Designing a minibinder for an HPt domain-containing protein

The target is an HPt domain-containing protein from Planctomycetota.

Target sequence: MDSESDSKPVSNDRSPIHSDFESDPDLQDLVVLFVDELGSRVDSIRQAFVEEDVAALRRIAHQLKGSAGGYGFDPIGDAASRLEYELLGDEAAISSLSERVEDLIANCRAAVRPDPRSEEH

Starting binder sequence: MKKKKDKDKKRKERRKMRRYLIRIHQELHKVYRDINDAYEEILKLMEEEEDDELKEALMELIDNLEGVWDDVEKMMEEILKALKEIKPQ

Modelled complex:
């Protein structure tokens, strides 16, 4: 691994995450809607973290915990659950949650948008 | 003969129900996006607003929108659960 000129954010070296619904042609359109929303969710997560807005961060984590598994993205839901759990703890200083926030963002960014034209197998 | 006709009718009804559920989910997702857009606009207004009473009203709207987000998301999740149980075949 070249350590000199190939510095990238390491938070995105996760394996791609495919939806459990990816092979259902009817449900692909719904998964696409969810994945297309993830960019906005990541932006909101980062904004809430930078602004130390614990309530906003908890709300976004709660929403992703509830929804991501339903769209077939259990790893995103699990990451959101871990973040929400720590936000419920006593004296949850948002600055101490950077690893959980980056973990959730990395899982969101690893989600694969289904594309009917690039169907595998 | 009568048995085959009944199977075909039930299969058509299952496909029809799946199409309705998918369409309802798509409409709820439009609502979800509109709620998100309204939420972002309210946040921008709160950053610029100096009137404390208006800020308090905007905070109440945010709280209400978050509740509607949660309800819409739960409805979409229930539809997905139903679609997992109502397979096309």
């Amino acid at each position: 691994m070249d350590s000199e000129s190939d510095s990238k954010p390491v938070s995105n070296d996760r394996s791609p995450i495919h939806s459990d619904f990816e092979s259902d042609p009817d449900l692909q359109d719904l998964v696409v809607l969810f994945v297309d929303e993830l960019g906005s969710r990541v932006d909101s997560i980062r904004q809430a973290f930078v602004e130390e807005d614990v309530a906003a961060l908890r709300r976004i984590a709660h929403q992703l915990k509830g929804s991501a598994g339903g769209y077939g993205f259990d790893p995103i839901g699990d990451a959101a659950s871990r973040l929400e759990y720590e936000l419920l703890g006593d004296e949850a200083a948002i600055s101490s949650l950077s690893e959980r926030v980056e973990d959730l963002i990395a899982n969101c960014r690893a989600a694969v948008r289904p594309d009917p034209r690039s169907e595998e197998h | 003969m009568k048995k085959k006709k009944d199977k075909d009718k039930k299969r058509k009804e299952r496909r029809k129900m799946r199409r309705y559920l998918i369409r309802i989910h798509q409409e709820l997702h439009k609502v979800y996006r509109d709620i998100n857009d309204a939420y972002e606009e309210i946040l921008k207004l709160m950053e610029e607003e100096e009137d404390d009473e208006l800020k308090e009203a905007l905070m109440e709207l945010i709280d209400n929108l978050e509740g509607v987000w949660d309800d819409v998301e739960k409805m979409m999740e229930e539809i997905l659960k139903a679609l997992k149980e109502i397979k096309p075949q």

All structures and binding effects described here are computed rather than measured.

1. The first variant combines Arg18Tyr, His25Tyr and Asn36Leu in the binder's first helix. Arg18 forms salt bridges with target Asp24 and Asp26, His25 touches target Leu30 and hydrogen-bonds to target Tyr71, and Asn36 has no steady partner. Next to the running best, here the starting design, this variant is predicted to bind worse. It cannot be placed reliably on the target, so its contacts offer no explanation.

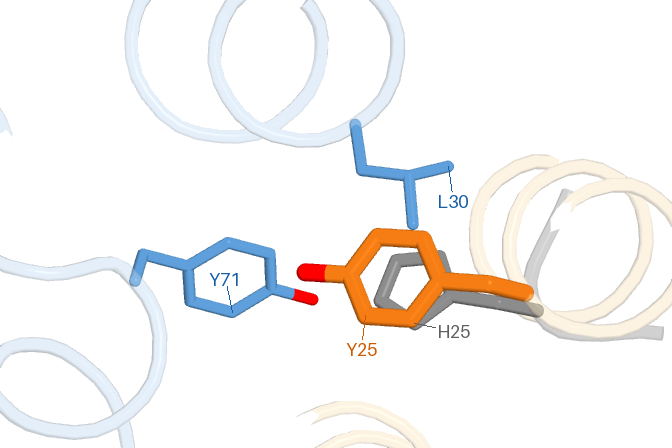
His25Tyr near target Leu30 and Tyr71, with the variant laid onto the earlier pose, the old side chain gray, the new one orange and target residues blue. Dashes in these pictures mark polar contacts in a single prediction; a bond that most other predictions lack is treated as absent in the text.

2. Glu73Gln removes a charge from the binder's second helix, where Glu73 rests against target Gln63 and Ser67. Predicted binding is on par with that of the running best, which stays. Glutamine keeps those neighbors and hydrogen-bonds to the backbone of target Gln63, while binder Gln26 loses target Leu30. Neutralizing this position apparently achieves little by itself.

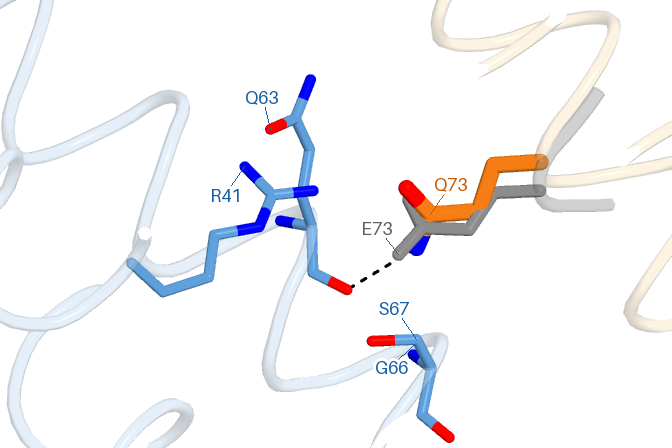
Glu73Gln with target Arg41, Gln63, Gly66 and Ser67.

3. Gln26Leu, Glu77Asn and Lys84Arg replace binder residues that touch target Leu30, Gly66 and Phe21, respectively. Together they are a predicted improvement for binding, and all are carried forward. Leu26 gives target Leu30 a nonpolar partner, Asn77 hydrogen-bonds to the backbone of target Gly66, and Arg84 adds a bond to the backbone of target Gly70. Glycine leaves the backbone accessible, which may favor such bonds, but no single replacement can be credited.

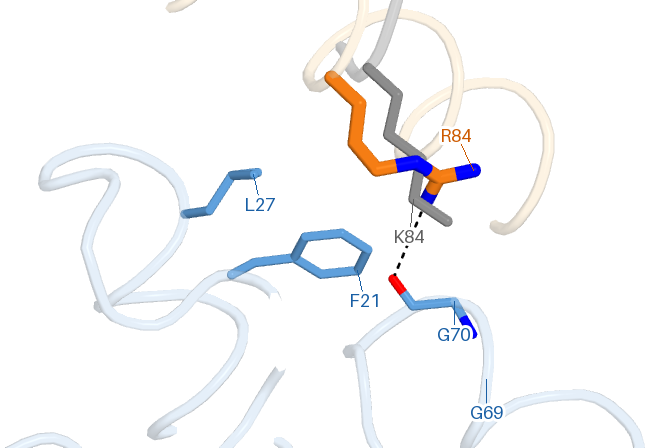
Lys84Arg with target Phe21, Leu27, Gly69 and Gly70.

4. His29Tyr enlarges a first-helix ring that touches target Leu33 and hydrogen-bonds to target Glu37. The variant is predicted to bind the target as well as the running best does, and is not kept. Tyrosine reproduces these interactions, so the extra size seems to add nothing.

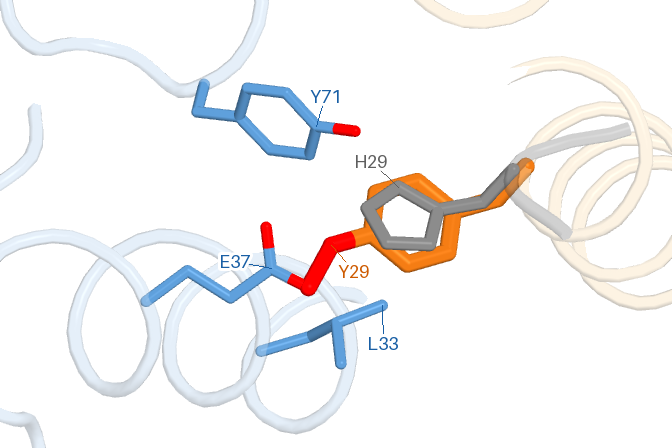
His29Tyr with target Leu33, Glu37 and Tyr71.

5. This variant makes Arg33Met, Asn36Ile and Asn77Gln. Binder Arg33 and Asn36 only graze target Glu37 and Gln63 in the current model, while Asn77 bonds to the backbone of target Gly66. Computed binding matches that of the running best, which stays. Met33 lies against target Glu37, Ile36 finds no steady partner, and Gln77 trades its backbone bond for contact with target Ser67. Small gains and losses may cancel.

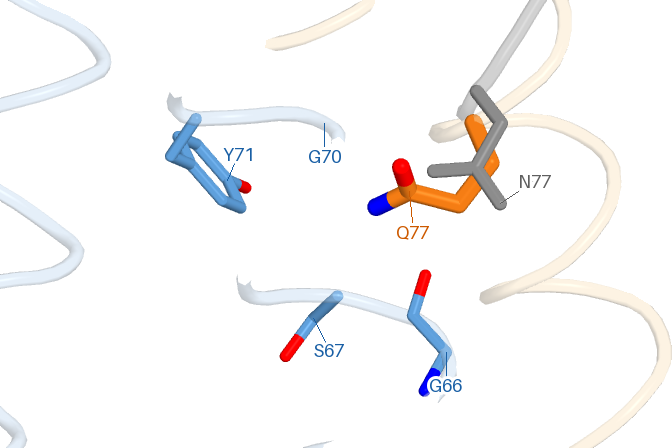
Asn77Gln with target Gly66, Ser67, Gly70 and Tyr71.

6. Glu73Ile puts a branched hydrocarbon in place of the binder glutamate, which now lies against target Gly66. The replacement is a large predicted improvement and joins the running best. Ile73 covers target Gly66 and Ser67. Elsewhere, binder Tyr32 gains a hydrogen bond to target Glu37, and binder Glu66 reaches target Arg58 and His62. Since glutamine made no difference here, the likely benefit is a nonpolar fit over small target residues, beyond the mere loss of charge.

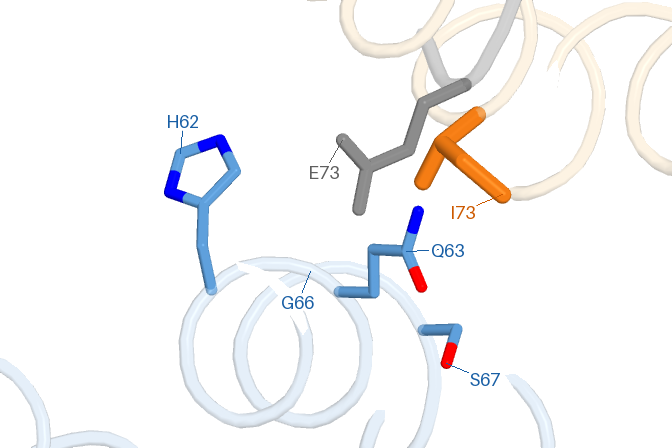
Glu73Ile with target His62, Gln63, Gly66 and Ser67.

7. Next come Leu26Tyr, Arg84Ile and Pro88Arg. Binder Leu26 touches target Leu30, Arg84 meets target Phe21 and the Gly70 backbone, and Pro88, in the tail, skims target Asp24. The variant is predicted to bind worse than the running best and is dropped. Tyr26 extends to target Leu33, but Arg88 has no stable contact, and Ile84 keeps only target Phe21. Isoleucine's side chain cannot hydrogen-bond, which may contribute, as may the lost salt bridge from binder Arg18 to target Asp24.

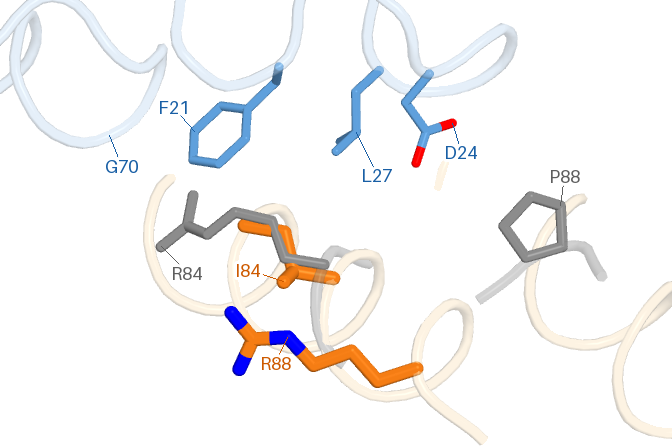
Arg84Ile and Pro88Arg with target Phe21, Asp24, Leu27 and Gly70.

8. His29Ile removes the binder ring that touches target Leu33 and bonds to target Glu37. Modelled binding is level with that of the running best, so histidine stays. Ile29 only brushes target Leu33 and Tyr71, nearby contacts loosen, and binder Tyr32 switches a hydrogen bond from target Glu37 to Gln63. Together with the tyrosine result, this suggests that position 29 is tolerant.

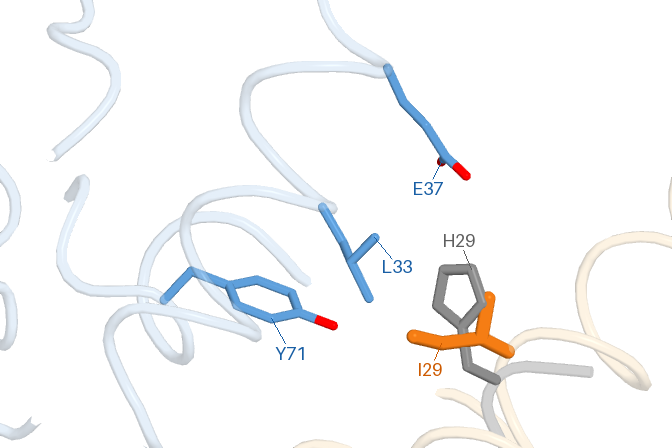
His29Ile with target Leu33, Glu37 and Tyr71.

9. This variant carries Tyr32Arg, Leu83Phe and Arg84Ile. Binder Tyr32 hydrogen-bonds to target Glu37 and Arg41, Leu83 touches target Leu27, and Arg84 meets target Phe21 and Gly70. The set is a large predicted setback and is discarded. Arg32 pairs with target Glu37 but sits near target Arg41, a probable source of repulsion. Phe83 adds contact with target Asp26, while Ile84 again loses the backbone bond. Hydrogen bonds from binder His25 and Asn77 also disappear, so the cause may be shared.

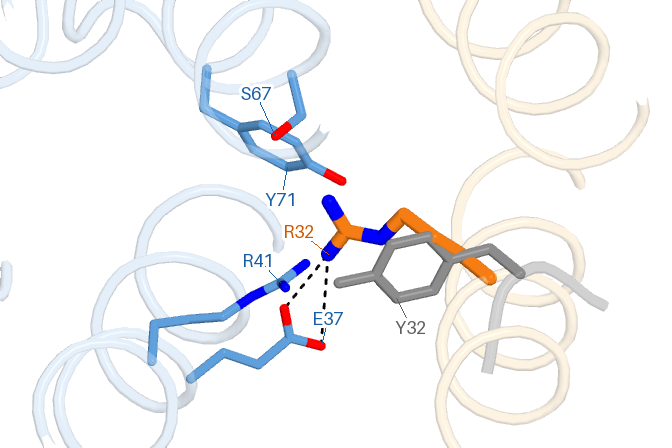
Tyr32Arg with target Glu37, Arg41, Ser67 and Tyr71.

10. Glu66Tyr, Leu80Ser and Pro88Tyr come together. Binder Glu66 engages target Arg58 and His62, Leu80 nestles among target Leu30, Gly70 and Tyr71, and Pro88 grazes target Asp24. The variant is predicted to bind far worse than the running best and is dropped. The binder shifts, with Tyr66 against target Arg59 and His62 and Tyr88 unengaged. Ser80 bonds to the backbone of target Gly70 but loses the other neighbors, plausibly leaving a hydrophobic patch poorly covered.

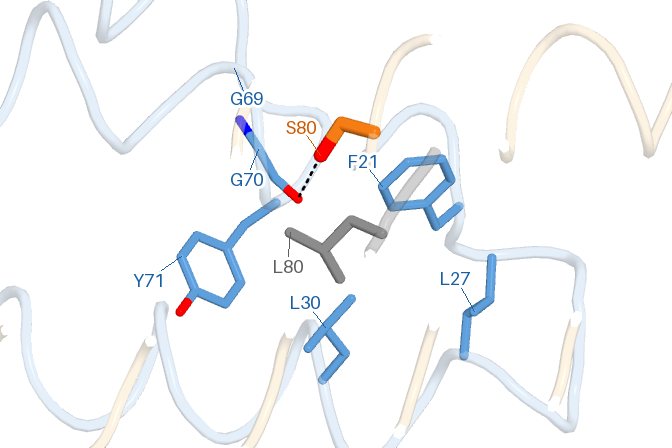
Leu80Ser with target Phe21, Leu27, Leu30, Gly69, Gly70 and Tyr71.

11. Ile22Val, Trp69Gln and Leu83Ile alter binder residues resting on target Asp26, Gln63 and Leu27, respectively. Predicted binding is better than that of the running best, and all are carried forward. Val22 now also reaches target Leu30, Ile83 stays on target Leu27, and both Gln69 and binder Tyr32 hydrogen-bond to target Gln63. An amide may suit that polar residue better than a bulky ring does, though this variant does not isolate the effect.

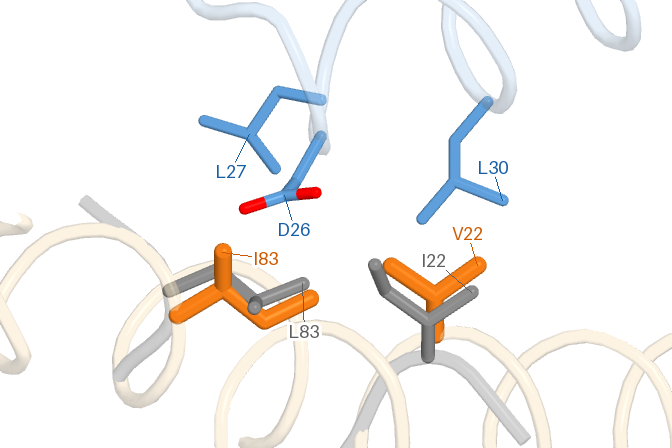
Leu83Ile and Ile22Val with target Asp26, Leu27 and Leu30.

12. Arg18Ile removes the binder charge that pairs with target Asp24 and Asp26. The change is predicted to be neutral for binding and is not kept. Ile18 leans on target Asp26, while binder Arg15 and Lys87 form salt bridges to this acidic patch. Neighboring positive charges can apparently stand in for Arg18.

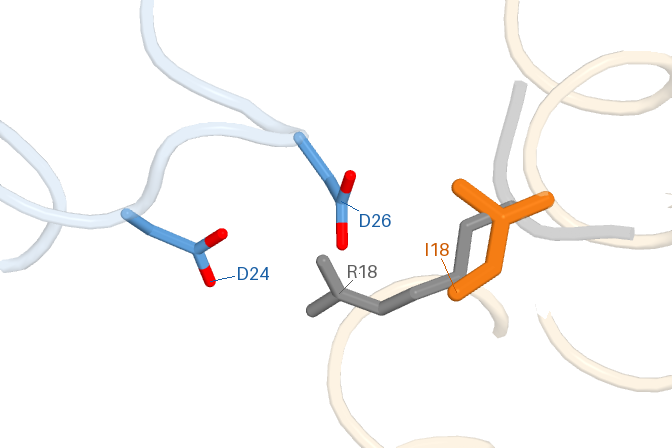
Arg18Ile with target Asp24 and Asp26.

13. This variant introduces Arg19Asp, Gln69Lys and Asp70Glu. Binder Arg19 just reaches target Asp26, while Gln69 and Asp70 hydrogen-bond to target Gln63 and His62. It is predicted to bind worse than the running best, which stays. Asp19 brings negative charge close to target Asp26, and the longer Lys69 and Glu70 lose their hydrogen bonds. Repulsion and poorer polar geometry could both contribute.

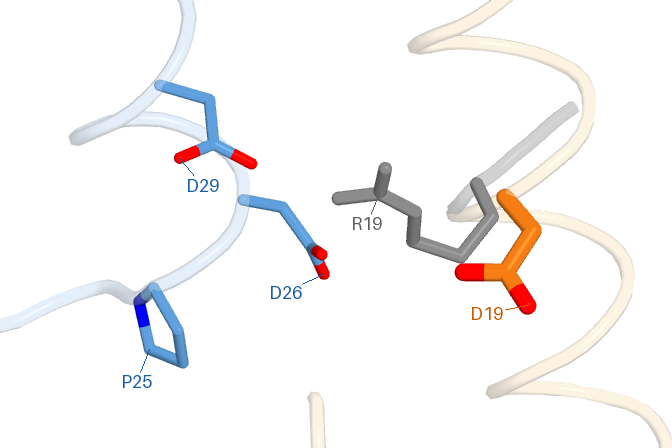
Arg19Asp with target Pro25, Asp26 and Asp29.

14. The replacements are His25Ser, Tyr39Phe and Glu66Asp. Binder His25 touches target Leu30 and bonds to target Tyr71, Tyr39 lies against target Arg59, and Glu66 pairs with target Arg58. Computed binding is weaker than that of the running best, and the variant is dropped. Phe39 keeps its contact, but Ser25 loses target Tyr71 and Asp66 loses the salt bridge. These shortened side chains probably cannot reach their former partners.

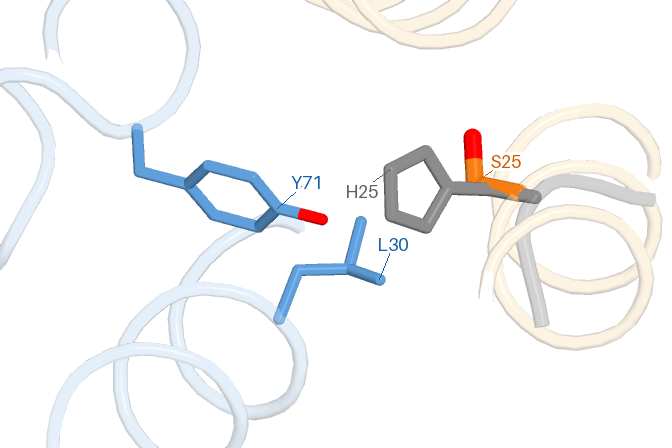
His25Ser with target Leu30 and Tyr71.

15. Arg33Gln, Glu66Phe and Ile83Leu replace binder residues that form salt bridges with target Glu37 and Arg58 and touch target Leu27, respectively. The combination is neutral for predicted binding and is not adopted. Gln33 hydrogen-bonds to target Glu37, Phe66 lies against target Arg59, and Leu83 keeps target Leu27. Those salt bridges thus seem replaceable when other contacts take over.

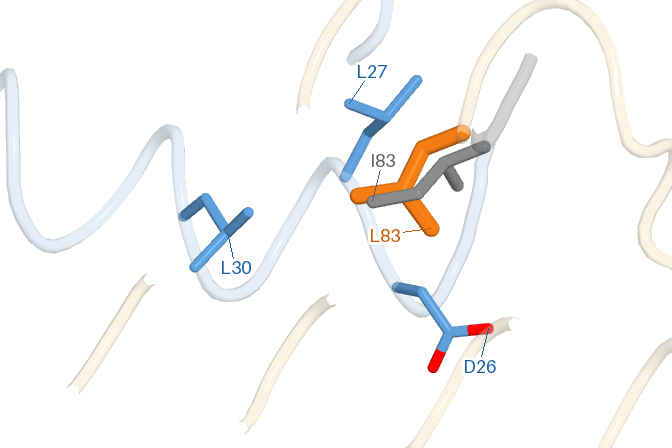
Ile83Leu with target Asp26, Leu27 and Leu30.

16. This variant combines His25Thr, His29Asn and Asn77Gln. Binder His25, His29 and Asn77 hydrogen-bond to target Tyr71, Glu37 and the Gly66 backbone, respectively. It is predicted to bind worse than the running best and is set aside. Asn29 preserves its contacts, and Gln77 bonds instead to the backbone of target Ser67 and Gly70. Thr25, like serine before it, loses target Tyr71. Since positions 29 and 77 have tolerated changes, that loss is the likeliest cause.

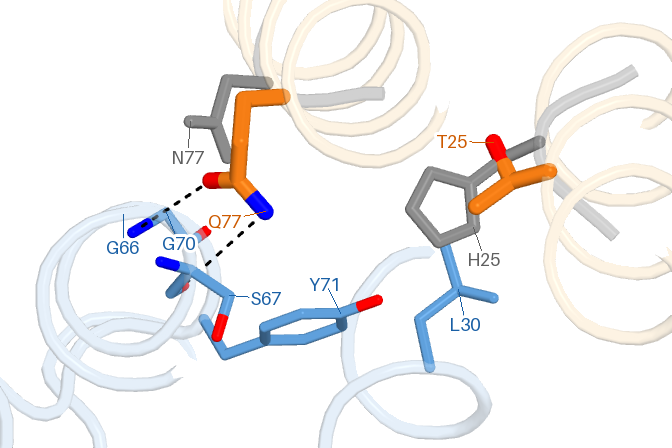
Asn77Gln and His25Thr with target Leu30, Gly66, Ser67, Gly70 and Tyr71.

17. Tyr39Phe, now alone, removes the hydroxyl from the first-helix ring lying against target Arg59. Predicted binding is better than that of the running best, and the replacement is carried forward. Phe39 makes the same contact, so the contacts do not explain the gain. The result does suggest that the other replacements caused the setback in variant 14.

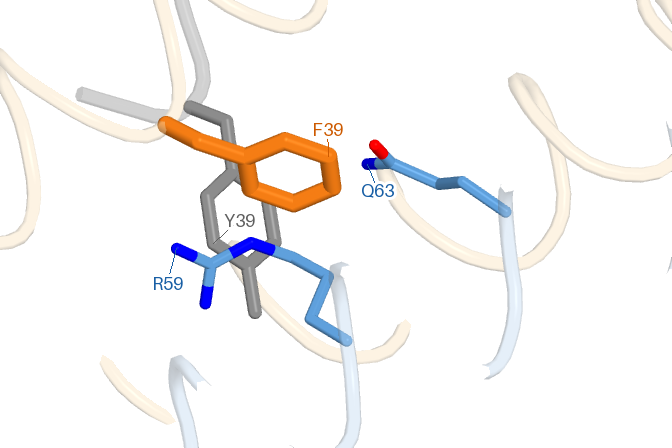
Tyr39Phe with target Arg59 and Gln63.

18. Arg18Ser, Arg33Tyr and Leu80Tyr are introduced together. Binder Arg18 pairs with target Asp24 and Asp26, Arg33 pairs with target Glu37, and Leu80 sits among target Leu30, Gly70 and Tyr71. The set is a large predicted setback and is not kept. Ser18 bonds to target Asp26, and Tyr33 rests against target Glu37. Tyr80 touches target Phe21 and Gly70 but loses Leu30 and Tyr71, and binder His25 loses its hydrogen bond. As both arginines were replaceable earlier, a poor fit at position 80 is the leading suspect.

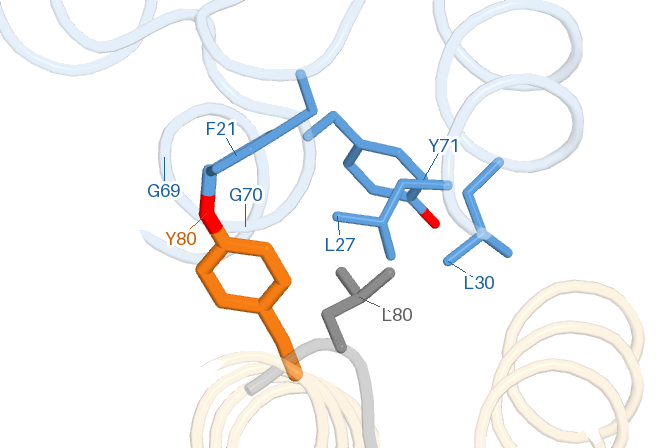
Leu80Tyr with target Phe21, Leu27, Leu30, Gly69, Gly70 and Tyr71.

The best design overall is variant 17, which carries Ile22Val, Gln26Leu, Tyr39Phe, Trp69Gln, Glu73Ile, Glu77Asn, Leu83Ile and Lys84Arg. It is predicted, with a confidently modelled interface, to bind far better than the starting design.

Final binder sequence: MKKKKDKDKKRKERRKMRRYLVRIHLELHKVYRDINDAFEEILKLMEEEEDDELKEALMELIDNLEGVQDDVIKMMNEILKAIREIKPQ

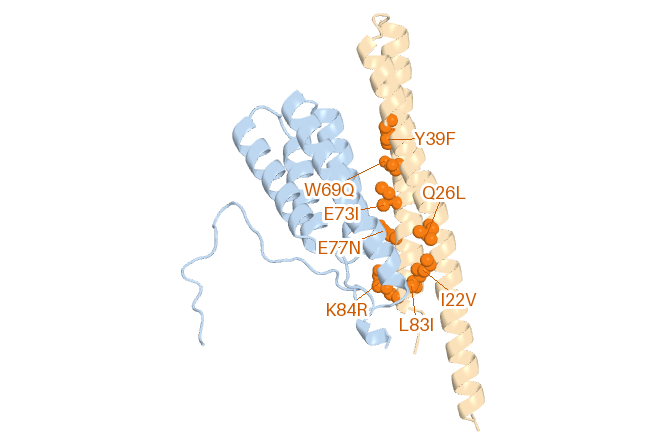
The final complex, with the target pale blue, the binder pale orange and side chains that differ from the start as orange spheres.

The predictions favor a binder that covers the target's small and hydrophobic residues with aliphatic side chains: Ile73 over target Gly66 and Ser67, Leu80 among target Leu30, Gly70 and Tyr71, and Val22, Leu26 and Ile83 along target Leu27 and Leu30. Isoleucine at 73 and phenylalanine at 39, beside target Arg59, are the gains shown by single replacements.

Around this core, the models favor well-placed hydrogen bonds: binder His25 to target Tyr71, Tyr32 to target Arg41 and Gln63, Gln69 to target Gln63, Asp70 to target His62, and Asn77 and Arg84 to the target's glycine backbone. Binder positions 18, 29, 33 and 66 allow more variety.

The predictions argue against shortening binder His25, putting serine or tyrosine at 80 or isoleucine at 84, and placing like charges beside target Asp26 or Arg41. These warnings rest on variants with several replacements, so each remains an inference.